Designing a nanobody against a bacterial DUF309 protein

The target is a bacterial protein containing a DUF309 domain, and the sequence here may be just one domain of it. The site is mostly helical and combines acidic, basic and hydrophobic side chains.

Target sequence: MRLLLVNEKENISRLFHAGLGHYHSKNFFDAHEVWEELWSEYYLADRKFIQGLIQLSVSFVHLENGNVKGAKSLLKKCREKFESFSGIQRGINMKVLLESIEQVHTAYEAEDFPNDFDWDLVPVLE

Starting nanobody: QVQLVESGGGLVQPGGSLRLSCVASGFTISSYITNWFRQAPGKEREFVAGVSKGRGRAYYADSVKGRFTVSRDDAKNTVYLQMNSLKPEDTGVYYCKRSTPLEDGDLWGQGTQVTVSS

Predicted structure:
Amino acid sequence: MRLLLVNEKENISRLFHAGLGHYHSKNFFDAHEVWEELWSEYYLADRKFIQGLIQLSVSFVHLENGNVKGAKSLLKKCREKFESFSGIQRGINMKVLLESIEQVHTAYEAEDFPNDFDWDLVPVLE
Amino acid sequence: QVQLVESGGGLVQPGGSLRLSCVASGFTISSYITNWFRQAPGKEREFVAGVSKGRGRAYYADSVKGRFTVSRDDAKNTVYLQMNSLKPEDTGVYYCKRSTPLEDGDLWGQGTQVTVSS
Repeated sequence: MRLLLVNEKENISRLFHAGLGHYHSKNFFDAHEVWEELWSEYYLADRKFIQGLIQLSVSFVHLENGNVKGAKSLLKKCREKFESFSGIQRGINMKVLLESIEQVHTAYEAEDFPNDFDWDLVPVLE
Repeated sequence: QVQLVESGGGLVQPGGSLRLSCVASGFTISSYITNWFRQAPGKEREFVAGVSKGRGRAYYADSVKGRFTVSRDDAKNTVYLQMNSLKPEDTGVYYCKRSTPLEDGDLWGQGTQVTVSS
């Protein structure tokens, strides 16, 4: 029992941080795959927050694949998930994250979108 | 129509076994995460077991590990829950649920009653 609980916490941390590594490297497909594994294999209390991270990553996967409608839809969905949280969530400043998402949203609604999208707008998760 | 239909519930003595089925219609079950939940009278629904999309990795709540097995038959578009060594505390309505982190809202079946009683 206790050993299994310790291993479970270690696996959750490993998957979460692996997803962060992928995300910060702009490997959004891999980030969403690892976080989806976390979301499905562990029924976490904050699964809505992990769901938001998956949706944010997939928004950028859609953008990379030229699916503008999918990119916009997933950005809206992740924003809705993150709005349920405040302060620091898993080491991430939620106010800063939501402000960064607003900047991405503004870029998604620009007249020339998706042309010349500024990938420096990708929210930093810290 | 998109739906999940559970079956296989019933009355069983402690130590007995039951096999529940969750049949998907209108979508490919292996494209989604499928979870089993249960609800005892007066309690909230609780997670029991699930199977991931694609290859179908199984995962379980601590209370059922070693006693329950979840599996998926892609040809029949069905997820199963094999319940062994049943205890009175396993009594409840068992629901299957389709989930994806990419959509809001979940698809639930109607539930099937499992009663474990002497």

Every structure and outcome here is a computed prediction, not a laboratory measurement. Residues are numbered sequentially along each chain, not by an antibody scheme.

At the start, the binder's CDR1 lies against target W39 and S40, its CDR2 meets target E36, E37, S40 and E41, and its framework F47 rests on target Y43. CDR3 stretches from target W39 to K81. Every replacement is in the binder, and each trial is compared with the parent sequence, the best design so far.

Trial 1. Q: Binder I33 touches target W39 and S40, Y59 touches target S40 and E41, T100 grazes target W39 and Q51, and D104 pairs with target K81 near E80. After I33M+Y59I+T100P+D104N, is binding predicted to be more or less avid? A: Much less avid, it seems. The variant has no reliable placement on the target. Proline may distort CDR3, but no single replacement can be blamed.

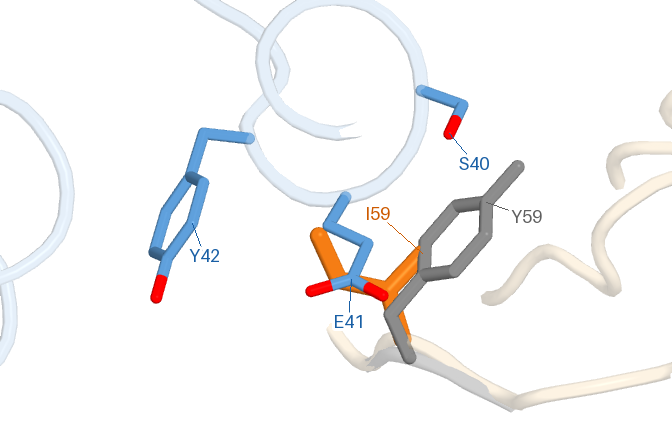
Y59I with target S40, E41 and Y42, the variant laid onto the earlier pose, with the old side chain gray, the new one orange and target residues blue. Throughout, dashed lines are the polar contacts of just the one model drawn; the description keeps to bonds found in a majority of the models.

Trial 2. Q: Binder N35 has no lasting contact, while L102 rests on target V58 and L74 and hydrogen-bonds to K77 through its backbone. True or false: N35V+L102Q is predicted to favor binding. A: False; it is predicted to disfavor binding. No dependable pose emerges. Polar glutamine plausibly suits the hydrophobic patch poorly, though N35V may also matter.

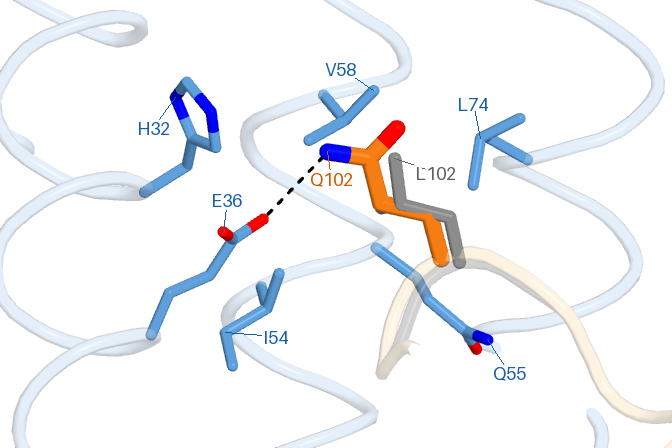
L102Q with target H32, E36, I54, Q55, V58 and L74.

Trial 3. Q: Binder P101 nestles against target E36, W39 and I54, with backbone hydrogen bonds to Q51 and Q55. Is P101A best tagged better, worse or tie for predicted binding? A: Worse. The binder's placement becomes uncertain. In this parent sequence, the proline ring may help hold CDR3 in shape.

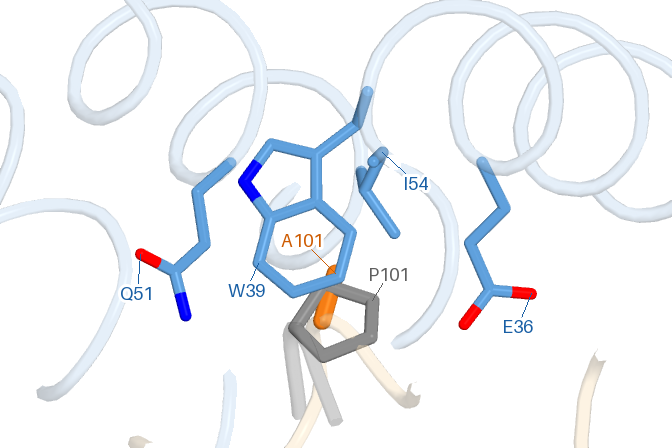
P101A with target E36, W39, Q51 and I54.

Trial 4. Q: Binder Y59 lies against target S40 and E41 and hydrogen-bonds to the S40 backbone. Does Y59N strengthen or weaken the modelled complex? A: It does neither. Asparagine keeps only the contact with target E41, suggesting that the ring and its hydrogen bond add little in this pose. The starting design remains the parent sequence.

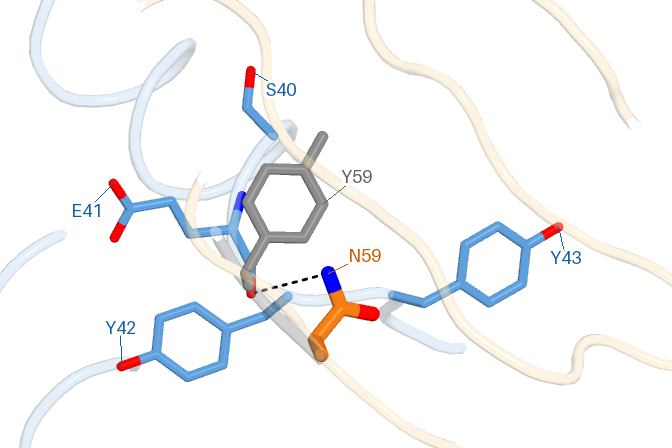
Y59N with target S40, E41, Y42 and Y43.

Trial 5. Q: Binder D104 forms a salt bridge with target K81 but sits near the like-charged E80. After D104R, is binding predicted to be more or less avid? A: More avid, it seems, and D104R is carried forward. The pose shifts, and arginine only brushes target K77. Binder K53 trades its salt bridge with target E36 for packing and a backbone hydrogen bond with S40. Binder R57 gains a salt bridge with target E8, and binder Y59 leaves target E41. The benefit may come from relieved repulsion and the repositioning.

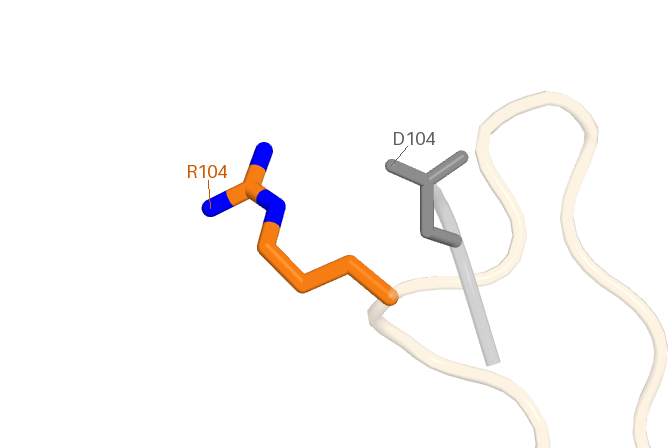
D104R, with the old binder laid onto the new pose and no target residue close enough to draw.

Trial 6. Q: Binder I33 touches target W39 and S40, G54 and R55 make no regular contact, and P101 sits against target E36, W39 and I54. True or false: I33M+G54N+R55G+P101A is expected to favor binding. A: True, and all four replacements are kept. Binder M33 contacts target S40 and Y43, N54 hydrogen-bonds to target E41 through side chain and backbone, and G55 stays free. Binder A101 preserves the proline's contacts, while R57 loses its bridge to target E8. Credit cannot be divided, but the cost of P101A in trial 3 evidently depends on context.

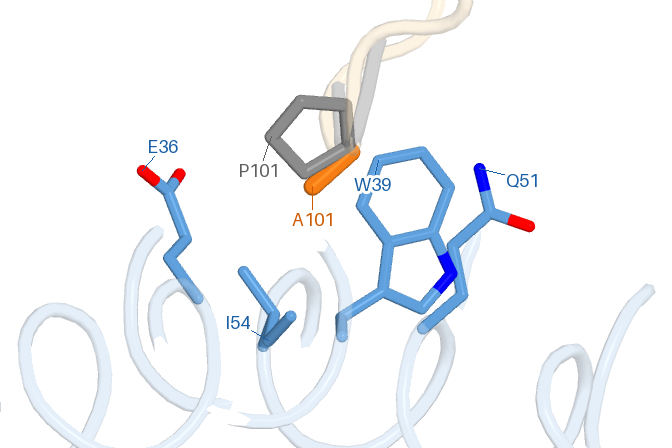
P101A with target E36, W39, Q51 and I54.

Trial 7. Q: Binder G56 in CDR2 has no consistent contact with the target. Which tag fits the predicted binding of G56A: better, worse or tie? A: Better, so it joins the parent sequence. Alanine makes no contact either, but binder Y59 gains a hydrogen bond to the backbone of target Y43, and binder L102 settles against target L74. Alanine allows fewer backbone shapes than glycine and may steady the loop.

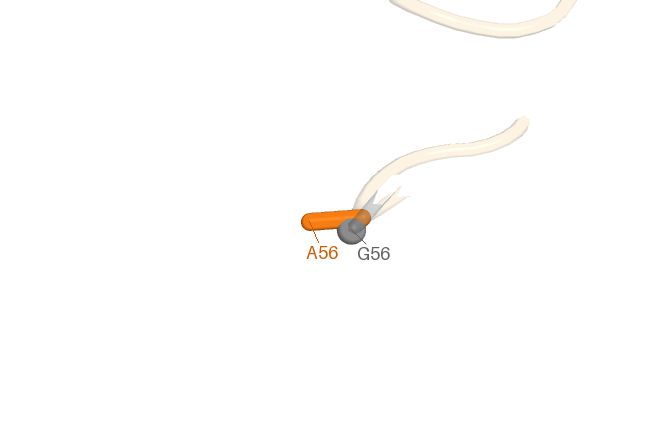
G56A, with no target residue close enough to draw.

Trial 8. Q: Binder M33 touches target S40 and Y43, K53 and N54 hydrogen-bond along target S40 and E41, and the T100 backbone bonds to target Q51. Does M33E+K53R+N54R+T100S strengthen or weaken the modelled complex? A: It weakens it greatly, leaving no trustworthy pose. Glutamate may be unwelcome beside an acidic surface, and the arginines may crowd CDR2, but these effects are not separated.

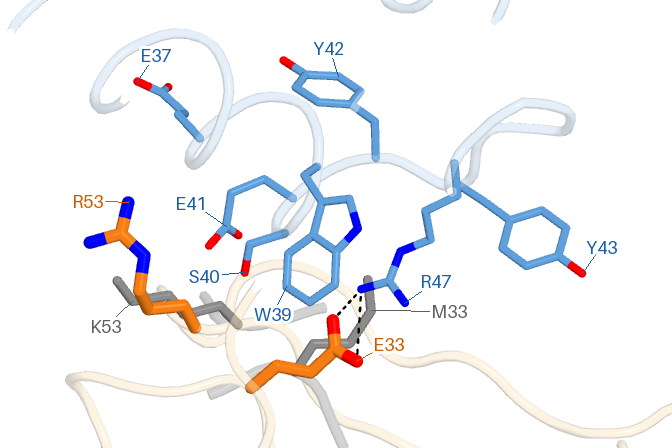
M33E and K53R with target E37, W39, S40, E41, Y42, Y43 and R47.

Trial 9. Q: Binder N54 hydrogen-bonds to target E41, and L102 rests on target V58 and L74. After N54H+L102W, is binding predicted to be more or less avid? A: Much less avid, it seems. Histidine keeps the asparagine's contacts, and binder S52 gains a bond to target E41. Tryptophan, however, loses the leucine's contacts and only skims target E36 and Q55. Binder Y59 loses its bond to target Y43, and A101 leaves target E36. An oversized ring at 102 is the likelier cause, though it is not tested alone.

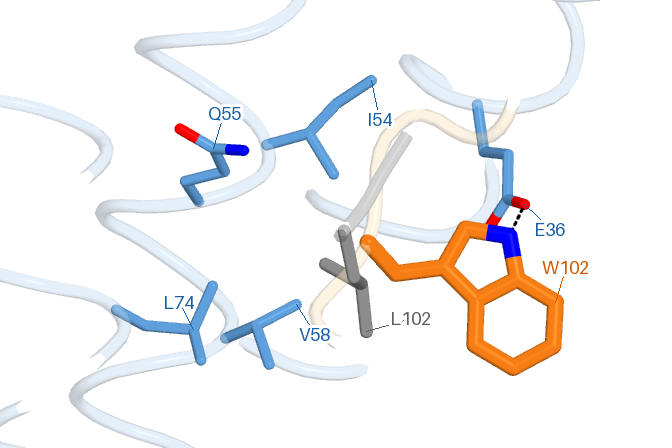
L102W with target E36, I54, Q55, V58 and L74.

Trial 10. Q: Binder A58 makes no lasting contact, and the T100 backbone hydrogen-bonds to target Q51. True or false: A58I+T100V is predicted to favor binding. A: False; it is predicted to disfavor binding strongly. Binder I58 makes no contact, and V100 loses the hydrogen bond, merely grazing target W39 and Q51. Binder S52 gains a bond to target E41. Valine has the same backbone groups as threonine, so the lost bond suggests a small loop movement.

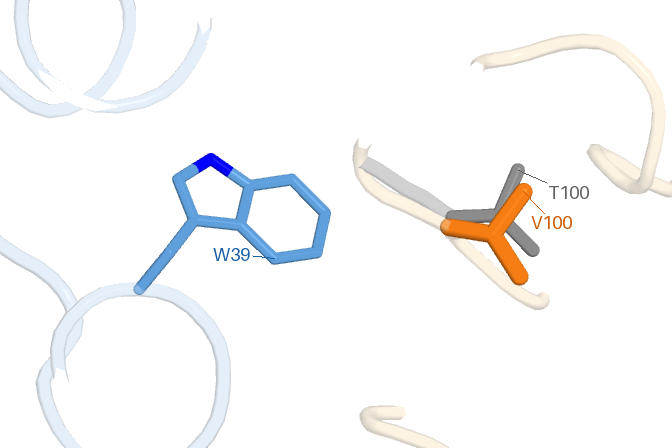
T100V with target W39.

Trial 11. Q: Binder N54 engages target E41 through both side chain and backbone. Is N54G tagged better, worse or tie for predicted binding? A: Tie, and asparagine stays. Glycine retains only the backbone hydrogen bond, so the side-chain contacts appear dispensable.

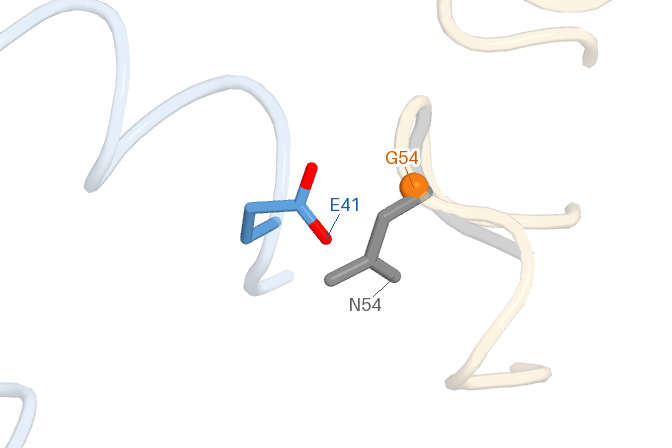
N54G with target E41.

Trial 12. Q: Binder T100 hydrogen-bonds to target Q51 through its backbone. Does T100V alone strengthen or weaken the modelled complex? A: It weakens it. Valine again loses that bond and only brushes target W39 and Q51, perhaps because the loop sits differently in this parent sequence. The larger decline in trial 10 suggests that A58I adds harm, which its contacts do not explain.

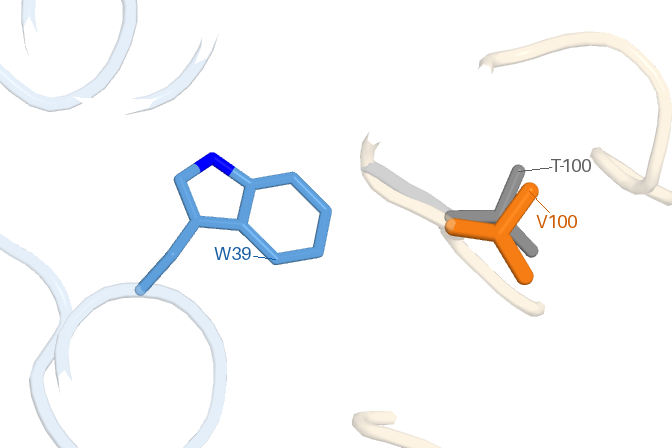
T100V with target W39.

Trial 13. Q: Binder N54 lies against target E41 and hydrogen-bonds to it. After N54I, is binding predicted to be more or less avid? A: Less avid, it seems. Isoleucine keeps the packing and backbone bond, and binder G55 adds a backbone bond to target E41. Yet binder K53, Y59 and L102 lose contacts with target S40, Y43 and L74, respectively. Since glycine is tolerated, branched hydrophobic bulk is a likelier problem than the missing side-chain bond.

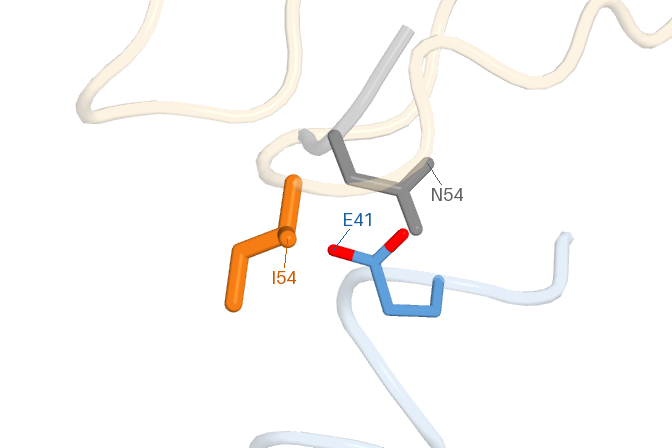
N54I with target E41.

Trial 14. Q: The binder's T100 backbone bonds to target Q51, while G105 has no regular contact. True or false: T100V+G105D is expected to favor binding. A: True, and both are carried forward. Valine now keeps the bond to target Q51, although aspartate makes no contact. Binder M33 moves from target S40 to Y42, N35 reaches target Y43, and S52 bonds to target E41. Binder Y59 loses its bond to target Y43, and E103 its salt bridge with target K81. Only G105D distinguishes this variant from trial 12, so it accounts for the reversal, perhaps by reshaping CDR3.

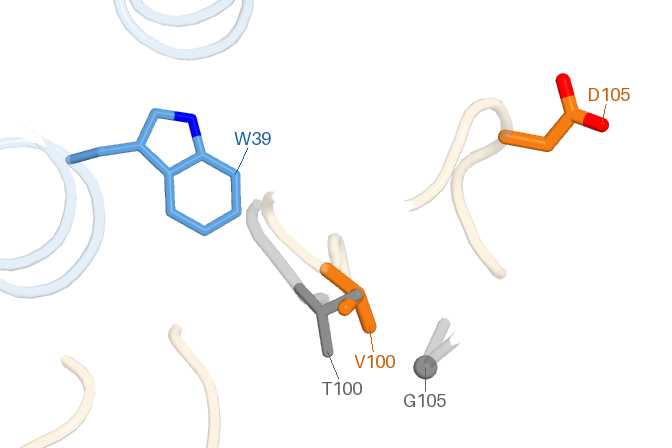
T100V and G105D with target W39.

Trial 15. Q: Binder S52 bonds to target E41, and Y59 now contacts target E8, E41, Y42 and Y43. Binder S99 touches target W39, and R104 lies along target K77 and E80 with a backbone bond to K81. Which tag fits the predicted binding of S52A+Y59N+S99G+R104V: better, worse or tie? A: Worse, by a wide margin, with no reliable pose. All four replacements shorten contacting side chains, so the losses may accumulate. Y59N is neutral in trial 4, but tyrosine has different partners here.

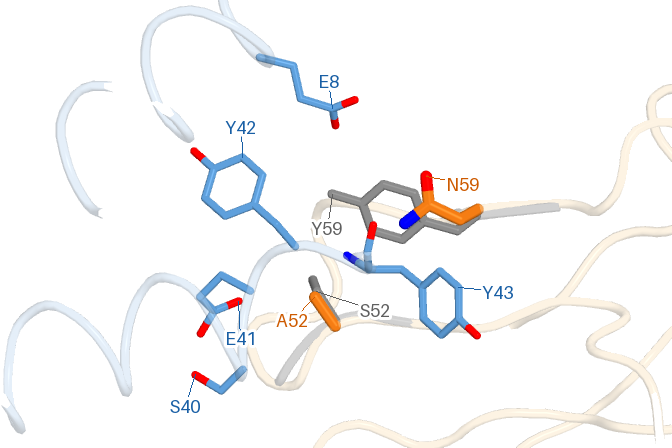
Y59N and S52A with target E8, S40, E41, Y42 and Y43, the variant laid onto the earlier pose.

The best design comes from trial 14 and carries I33M+G54N+R55G+G56A+T100V+P101A+D104R+G105D. Its interface is confidently modelled, and it is predicted to bind far better than the start.

Final nanobody: QVQLVESGGGLVQPGGSLRLSCVASGFTISSYMTNWFRQAPGKEREFVAGVSKNGARAYYADSVKGRFTVSRDDAKNTVYLQMNSLKPEDTGVYYCKRSVALERDDLWGQGTQVTVSS

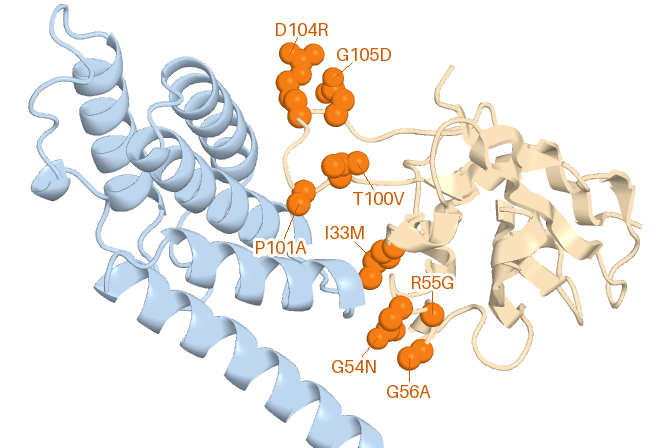
The final complex, with the target pale blue, the binder pale orange and side chains that differ from the start as orange spheres.

What does this target want from a binder? The predictions favor a CDR3 whose backbone, from 100 to 104, hydrogen-bonds to target Q51, Q55, K77 and K81. A compact residue at binder 101 fits against target W39 and I54, and leucine at 102 covers target V58 and L74. Arginine is preferred to aspartate at 104, near target E80. Valine at 100 is favored only alongside aspartate at 105, and alanine at 101 also depends on context.

In CDR2, the predictions favor backbone bonds from binder 53 and 54 to target S40 and E41, with serine at 52, asparagine or glycine at 54, and alanine at 56. Binder M33, N35, F47, R57 and Y59 together cover target Y42 and Y43, though their individual worth is less certain.

The predictions argue against isoleucine at binder 54 and against shortening several contacting side chains at once. On evidence from combined replacements only, they also discourage glutamine or tryptophan at 102, isoleucine at 58, proline at 100 and glutamate at 33.